Tuning a nanobody against an ArnR1-like winged helix domain

The target is an ArnR1-like winged helix-turn-helix domain-containing protein. Its site is mostly helical, with a greasy surface bordered by charged side chains.

Target sequence: MVVKRRSRLEVIMDIMFLIQSKGGKVKPTHILYGANLSHGVLKENLDFLISKDFIRRIGDDKRIFYEITKEGLSQINEFRRIQKFKNAFGID

Starting nanobody: QVKLEESGGGLVQAGRSLRLSCAASEHLKDILIMGWFRQAPGKERESVAVIIIIIDDTSYADSVKGRFTISRDNAKKTLYLQMNSLKPEDTAVYYCAAPLYGGSDTLSWGQGTQVTVSS

Structure prediction before any mutation:
């Protein structure tokens, strides 16, 4: 049996679209369940997205939120453009 | 339209290494996605390695995983393919590819560089 995992691009897009759909700011648990991720995969991708300034962590120690940045918003369109070429480059 | 120029091919013994370069006419971050393809005589062109520039996400054909590494130098507008542990089966013309924007799902190609692996 071959289980089709989401590509890294698909996971990143799911996270960013989910944050955008929730008004641009969302709790970590909403990302975890809404994007159907494990805690480890969530942490890895959130750390990556923060390092690229596509999202930022806000709030205090008791109430952490993730917010999509202006740079993150502009990159969503580029991700869509890349999706058009997946088959041409031989990636799913 | 981005112009692509491959170099670094040649004749090499099996088990050895070679690094291919692809010079682009545009900044790589503006190209977004790039890849290496190869075409052996009598076969169709096949994808070898792909990189999504802005997220540094790489993908490889099963036949080259663990042996080939795609990378880039943004300052030099250059894409690389490091090919280690070369096999005779890797003999092909290698092409750099980028999107041909303004059309549907079409790629722009370089002229190719020949890699020949002798046993």
């Amino acid at each position: 049996m071959v289980v089709k995992r989401r590509s890294r691009l698909e996971v990143i897009m799911d996270i960013m679209f989910l944050i955008q759909s929730k008004g641009g700011k969302v709790k970590p648990t909403h990302i975890l369940y809404g994007a159907n991720l494990s805690h480890g995969v969530l942490k890895e991708n959130l750390d990556f997205l923060i390092s690229k300034d596509f999202i930022r962590r806000i709030g205090d120690d008791k109430r952490i939120f993730y917010e999509i940045t202006k740079e993150g918003l502009s990159q969503i369109n580029e991700f869509r453009r890349i999706q058009k070429f997946k088959n041409a480059f031989g990636i799913d | 339209q981005v112009k692509l120029e491959e170099s670094g091919g040649g004749l090499v013994q099996a088990g050895r290494s070679l690094r291919l370069s692809c010079a682009a006419s545009e900044h790589l971050k503006d190209i977004l996605i790039m890849g290496w393809f190869r075409q052996a005589p009598g076969k169709e062109r096949e994808s070898v390695a792909v990189i999504i520039i802005i997220i540094d996400d790489t993908s490889y054909a099963d036949s080259v995983k663990g042996r080939f590494t795609i990378s880039r130098d943004n300052a030099k507008k250059t894409l690389y393919l490091q090919m280690n542990s070369l096999k005779p089966e890797d003999t092909a013309v290698y092409y750099c590819a980028a999107p041909l924007y303004g059309g549907s799902d079409t790629l722009s190609w370089g002229q190719g560089t020949q890699v020949t692996v002798s046993s």

Numbering runs sequentially along each chain, not by an antibody scheme. All structures and binding changes here are computed predictions, not laboratory observations. Every mutation is in the nanobody, and each mutant is built from and compared with the reference, the best design so far.

What do I52T and I55L do together? In CDR2, Ile52 touches the target's Leu9 and Ile82, and Ile55 its Leu9, Ile12, Phe48 and Phe79. Result: the mutant ranks far worse and has no reliable pose. Lost hydrophobic contact may be responsible, but neither mutation can be singled out.

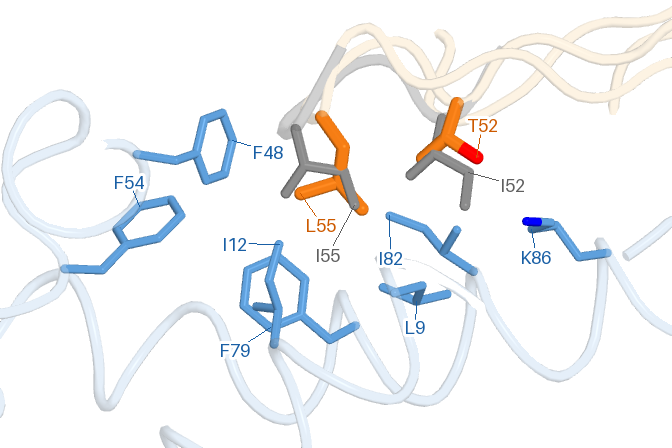
I52T and I55L near target Leu9, Phe48, Phe79 and Ile82, with old side chains gray, new ones orange and target residues blue. The close-ups each come from a single predicted structure, whose polar contacts are dashed; the text counts only contacts that most of the models share.

What about S104D, at a CDR3 serine with no lasting target contact? Result: the score is essentially unchanged. Aspartate finds no steady partner either, and the reference stays.

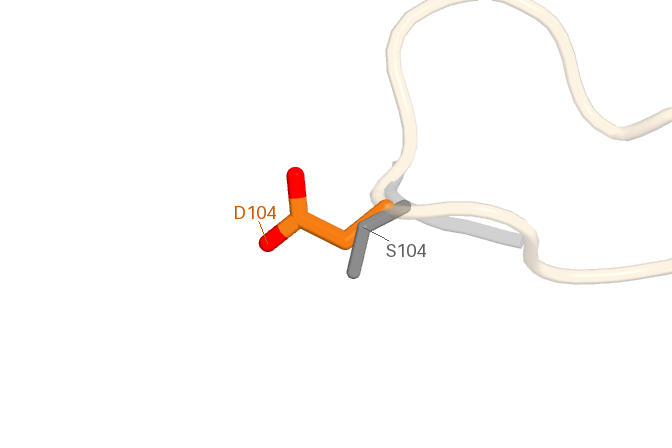
S104D, with no target residue near enough to draw.

How do I55E and D105N fare? Ile55 lies in the target's hydrophobic patch around Phe48, while Asp105 in CDR3 grazes its Lys84, Phe85 and Ala88. Result: the calculation strongly disfavors the pair and yields no trustworthy pose. Burying glutamate's charge is plausibly costly, though removing aspartate's could also matter.

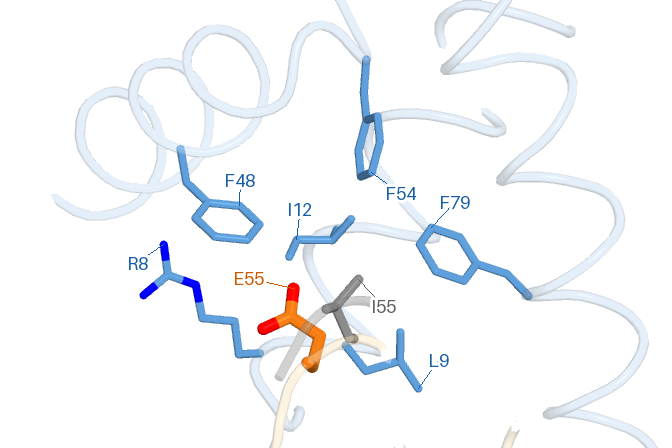
I55E beside target Leu9, Ile12, Phe48 and Phe79.

What happens with I33L and G35S in CDR1? Ile33 rests on the target's Ile82 and Phe89, and Gly35 only brushes Phe89. Result: the mutant is predicted to bind better and becomes the reference. Leu33 adds target Phe85, and Ser35 settles against Phe89. The pose shifts: the binder's Ser59 gains a hydrogen bond to target Lys86, while its Ser47 trades a hydrogen bond to the Phe89 backbone for packing. A snugger fit around the aromatic rings may explain the pair's gain.

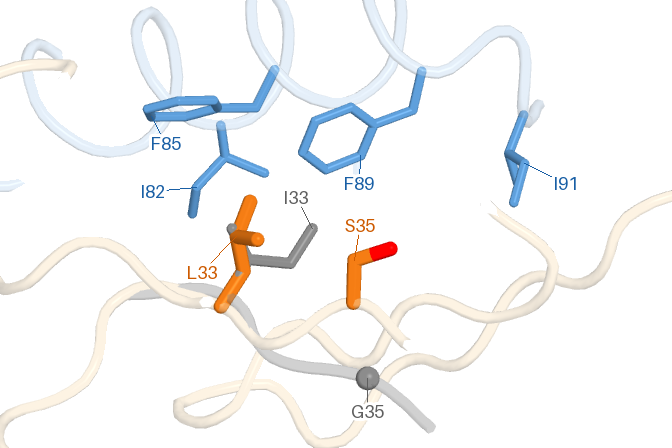
I33L and G35S with target Ile82, Phe85 and Phe89.

What does D57I do to a CDR2 position that skims the target's Arg8, Leu9 and Lys86? Result: it is far inferior by the score. Ile57 reaches target Phe48, but the binder's Ile55 loses Leu9 and its Leu33 loses Ile82. Aspartate probably suits this positively charged rim better.

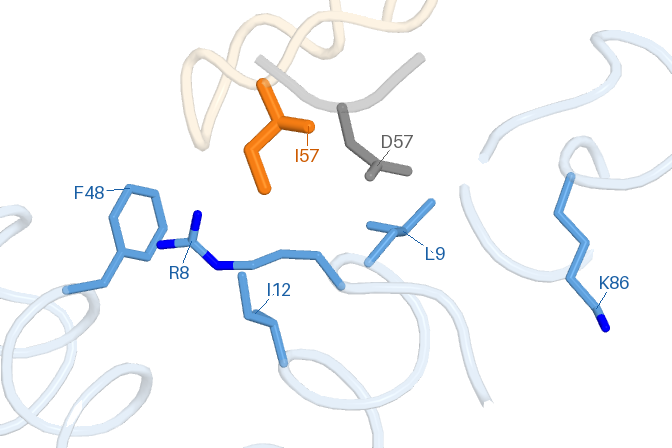
D57I near target Arg8, Leu9, Phe48 and Lys86.

Next, what of G102R? The backbone of Gly102 in CDR3 hydrogen-bonds to target Glu78. Result: the mutant ranks about level, so the reference stays. Arg102 forms a salt bridge with Glu78, but losses elsewhere, including the bond from binder Tyr101 to target Gln75, may cancel the benefit.

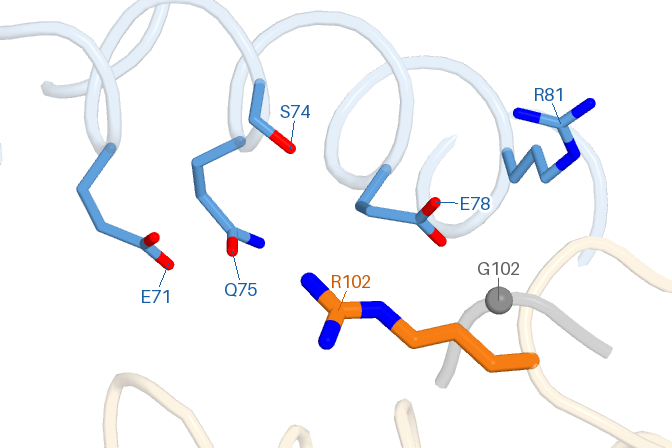
G102R with target Gln75, Glu78 and Arg81.

And Y101R? Tyr101 hydrogen-bonds to the target's Gln75 and leans against Gln75 and Glu78. Result: the calculation favors it, making this the reference. Arg101 keeps the hydrogen bond without the packing. The contacts alone do not explain the gain, though a positive charge may suit nearby target Glu71 and Glu78.

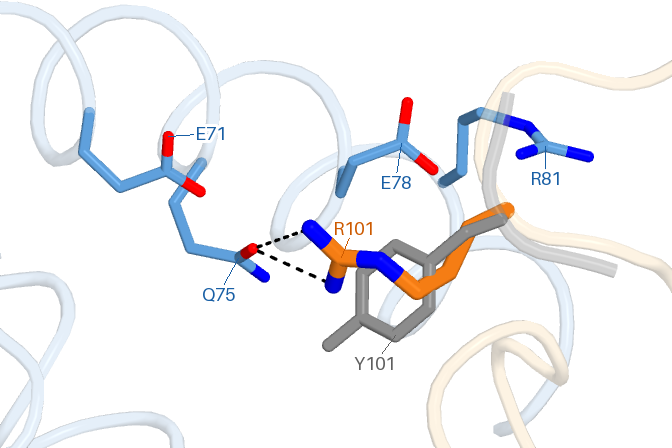
Y101R with target Glu71, Gln75 and Glu78.

What does I54L change? Ile54 in CDR2 sits against the target's Phe54 and Phe79. Result: this mutant is predicted to bind worse. Leucine keeps both rings and adds target Gln75, while binder Asp105 slips off target Phe85. The contacts offer no clear reason for the drop.

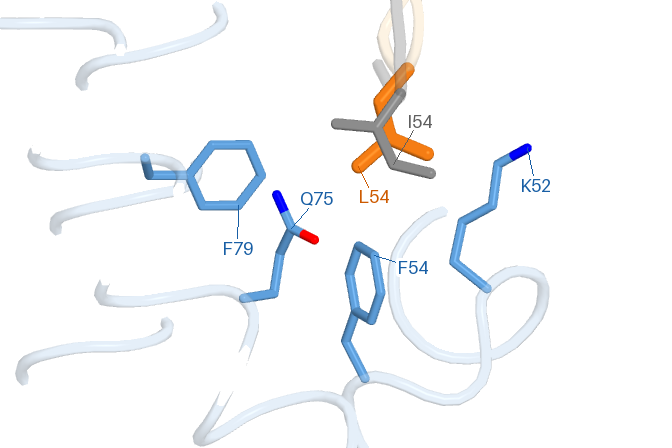
I54L among target Phe54, Gln75 and Phe79.

How about S35G with T106K? Ser35 meets target Phe89, and Thr106 in CDR3 has no regular partner. Result: the pair ranks far worse. Gly35 hardly reaches Phe89, Lys106 just grazes target Phe85, and the bond from binder Ser59 to target Lys86 disappears. A gap beside Phe89 may hurt, as may lysine near a positively charged helix.

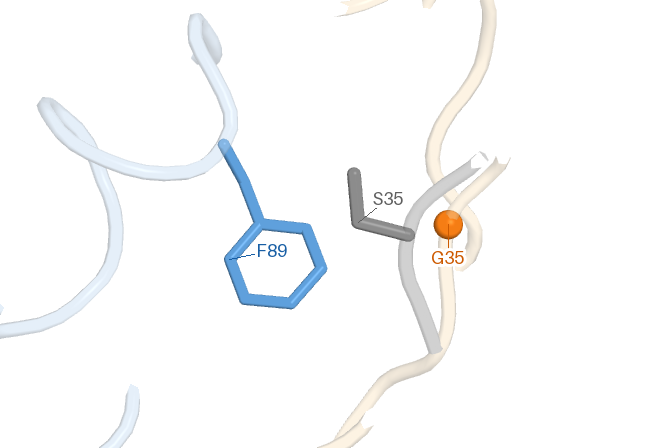
S35G next to target Phe89.

What follows from L32F and G103R? Leu32 in CDR1 touches the target's Glu78, Arg81, Ile82 and Phe85, and the Gly103 backbone hydrogen-bonds to Arg81. Result: predicted binding is much worse. Phe32 retains only Arg81 and Ile82, and Arg103 loses the hydrogen bond. The ring may be too bulky, and the arginines may repel each other.

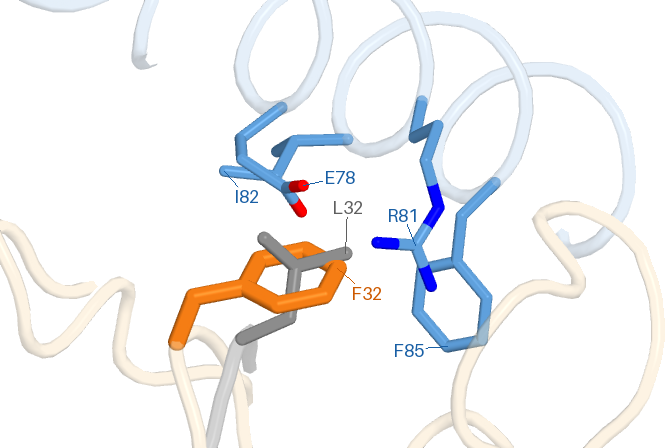
L32F with target Glu78, Arg81, Ile82 and Phe85.

What if I54L comes with I55T? Ile54 contacts the target's Phe54 and Phe79, and Ile55 its Leu9, Ile12, Phe48 and Phe79. Result: the mutant is superior by the score and takes over as the reference. Leu54 extends to target Phe48 and Lys52, while Thr55 moves toward Arg8 and Leu9. Binder Asp57 now hydrogen-bonds to target Ser7 and the Leu9 backbone. Since I54L alone ranks worse, the gain depends on threonine, whose smaller size may let the loop reseat.

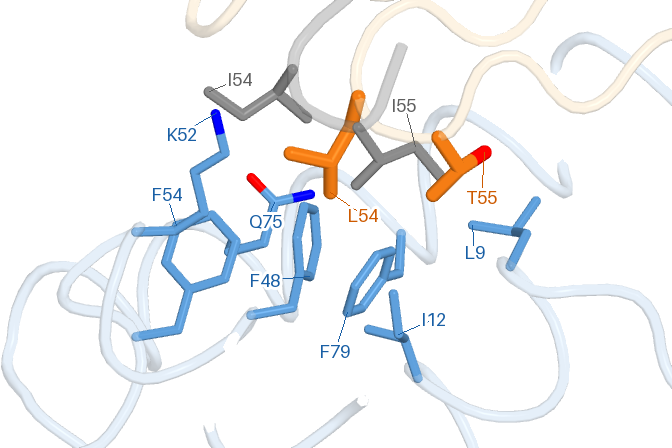
I54L and I55T with target Leu9, Phe48, Lys52, Phe54 and Phe79.

What is the effect of L33P, where leucine lies against the target's Ile82, Phe85 and Phe89? Result: it is heavily disfavored by the calculation. Pro33 swaps Phe85 for target Ile91, and the pose shifts. Binder Lys29 gains a salt bridge with target Glu71, but binder Leu32 loses Glu78, Arg81 and Phe85. Proline's rigid backbone probably distorts CDR1.

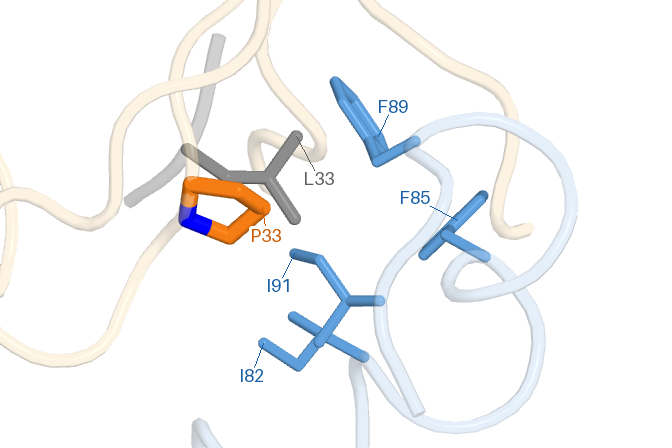
L33P with target Ile82, Phe85, Phe89 and Ile91.

How does L33P behave alongside T55I? Leu33 occupies the target's Ile82, Phe85 and Phe89 cluster, and Thr55 touches its Arg8 and Leu9. Result: this mutant also ranks far worse. Ile55 regains its earlier hydrophobic partners, but the pose moves, Pro33 misses Phe89 and binder Leu32 again loses much of its packing. Proline alone causes a large drop, so this says little about T55I.

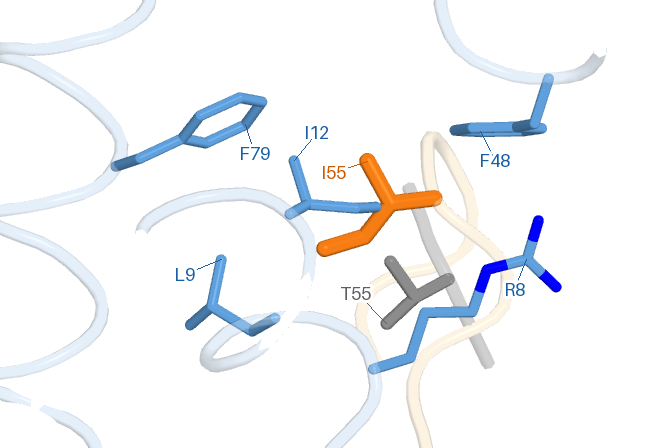
T55I beside target Arg8, Leu9, Ile12, Phe48 and Phe79.

What do G103Q and D105Y bring? Gly103 bonds through its backbone to target Arg81, while Asp105 forms salt bridges with the target's Arg81 and Lys84 and touches Phe85. Result: the pair is far inferior by the score. Gln103 loses the hydrogen bond, and Tyr105 merely lies against Arg81 and Lys84. Losing the charge pairing is a likely contributor.

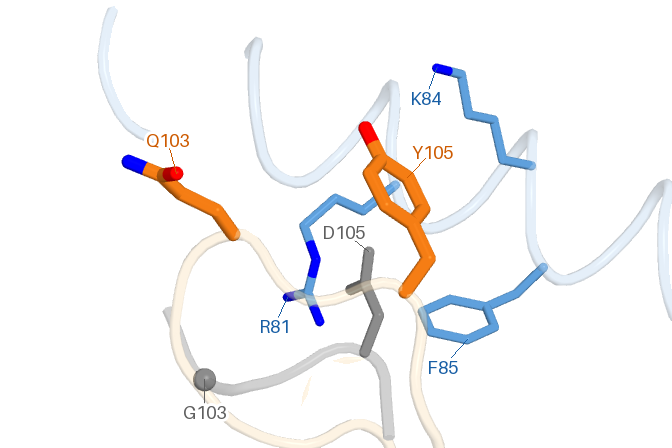
G103Q and D105Y with target Arg81, Lys84 and Phe85.

What about R101P? In the current reference, Arg101 makes a salt bridge with target Glu71 and a hydrogen bond to target Gln75. Result: the mutant is predicted to bind worse. Pro101 holds no steady contact, and its inability to make either interaction probably explains the decline.

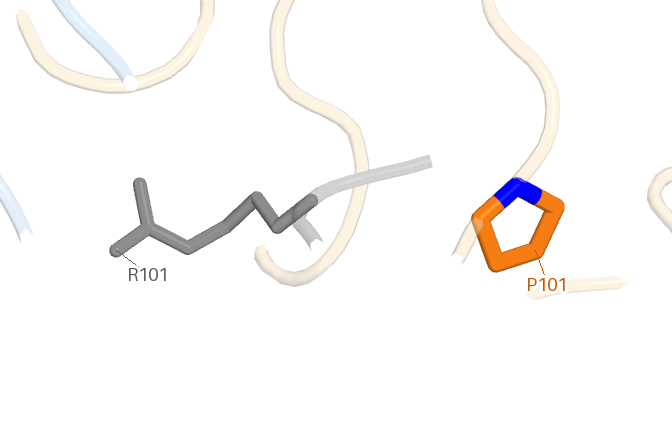
R101P, with the old binder overlaid on the new pose and no target residue near enough to draw.

How does S59Y combine with G103Q? Ser59 in CDR2 hydrogen-bonds to target Lys86, and the Gly103 backbone to target Arg81. Result: the calculation disfavors the mutant. Gln103 keeps its bond, while Tyr59 trades its own for packing with the target's Lys86, Ile91 and Asp92. Binder Asp57 also loses its bond to target Ser7. The added packing may not repay those losses, though either mutation could be responsible.

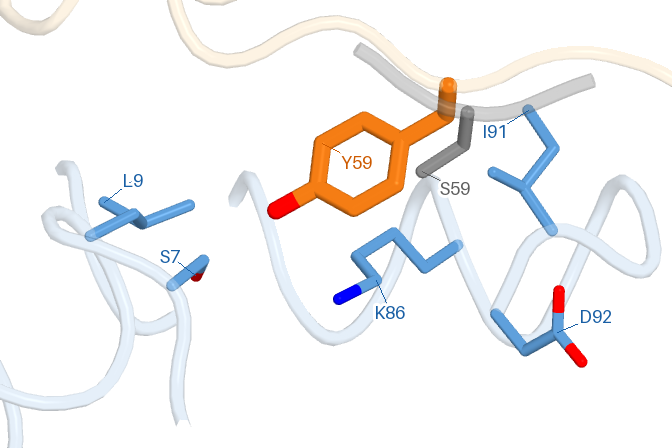
S59Y near target Lys86, Ile91 and Asp92.

What happens with L33D and G103K? Leu33 nestles among the target's Ile82, Phe85 and Phe89, and Gly103 bonds to its Arg81. Result: the mutant ranks far worse, without a dependable pose. A charge in the hydrophobic cluster and a lysine beside Arg81 are both plausible causes.

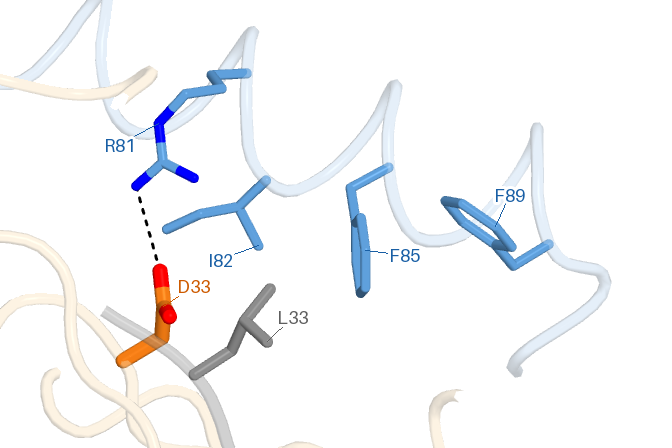
L33D with target Arg81, Ile82, Phe85 and Phe89.

The best design carries I33L, G35S, I54L, I55T and Y101R. It ranks far better than the start, and its interface is predicted with confidence.

Final nanobody: QVKLEESGGGLVQAGRSLRLSCAASEHLKDILLMSWFRQAPGKERESVAVIIILTDDTSYADSVKGRFTISRDNAKKTLYLQMNSLKPEDTAVYYCAAPLRGGSDTLSWGQGTQVTVSS

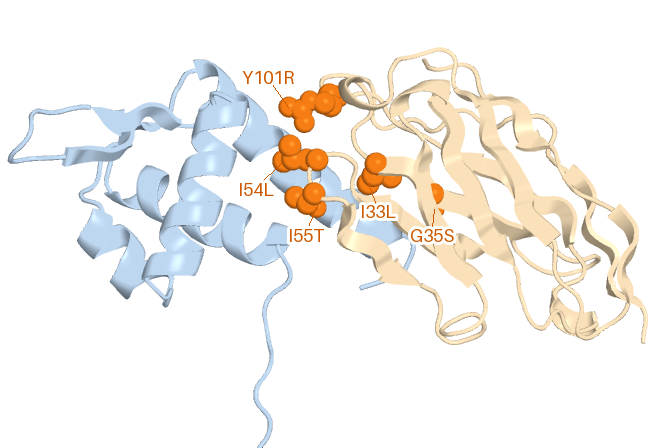
The final complex, with the target pale blue, the binder pale orange and side chains that differ from the start as orange spheres.

The predictions favor a hydrophobic center with a polar rim. Binder Leu32 and Leu33 cover the target's Ile82 and Phe85, while Ser35, Phe37, Ser47, Val50 and Leu107 surround its Phe89. In CDR2, Ile52 bridges target Leu9 and Ile82, and Leu54 fits against target Phe48, Phe54 and Phe79, favored when paired with the smaller Thr55.

At the rim, the predictions favor matching charges and hydrogen bonds: binder Asp57 by target Ser7, Ser59 by target Lys86, Arg101 by target Glu71 and Gln75, and Asp105 by target Arg81 and Lys84. They argue against proline at binder position 33 or 101 and isoleucine at 57. Charges at 33 or 55, phenylalanine at 32 and replacements for Gly103 or Asp105 also look risky, although these appear only in double mutants.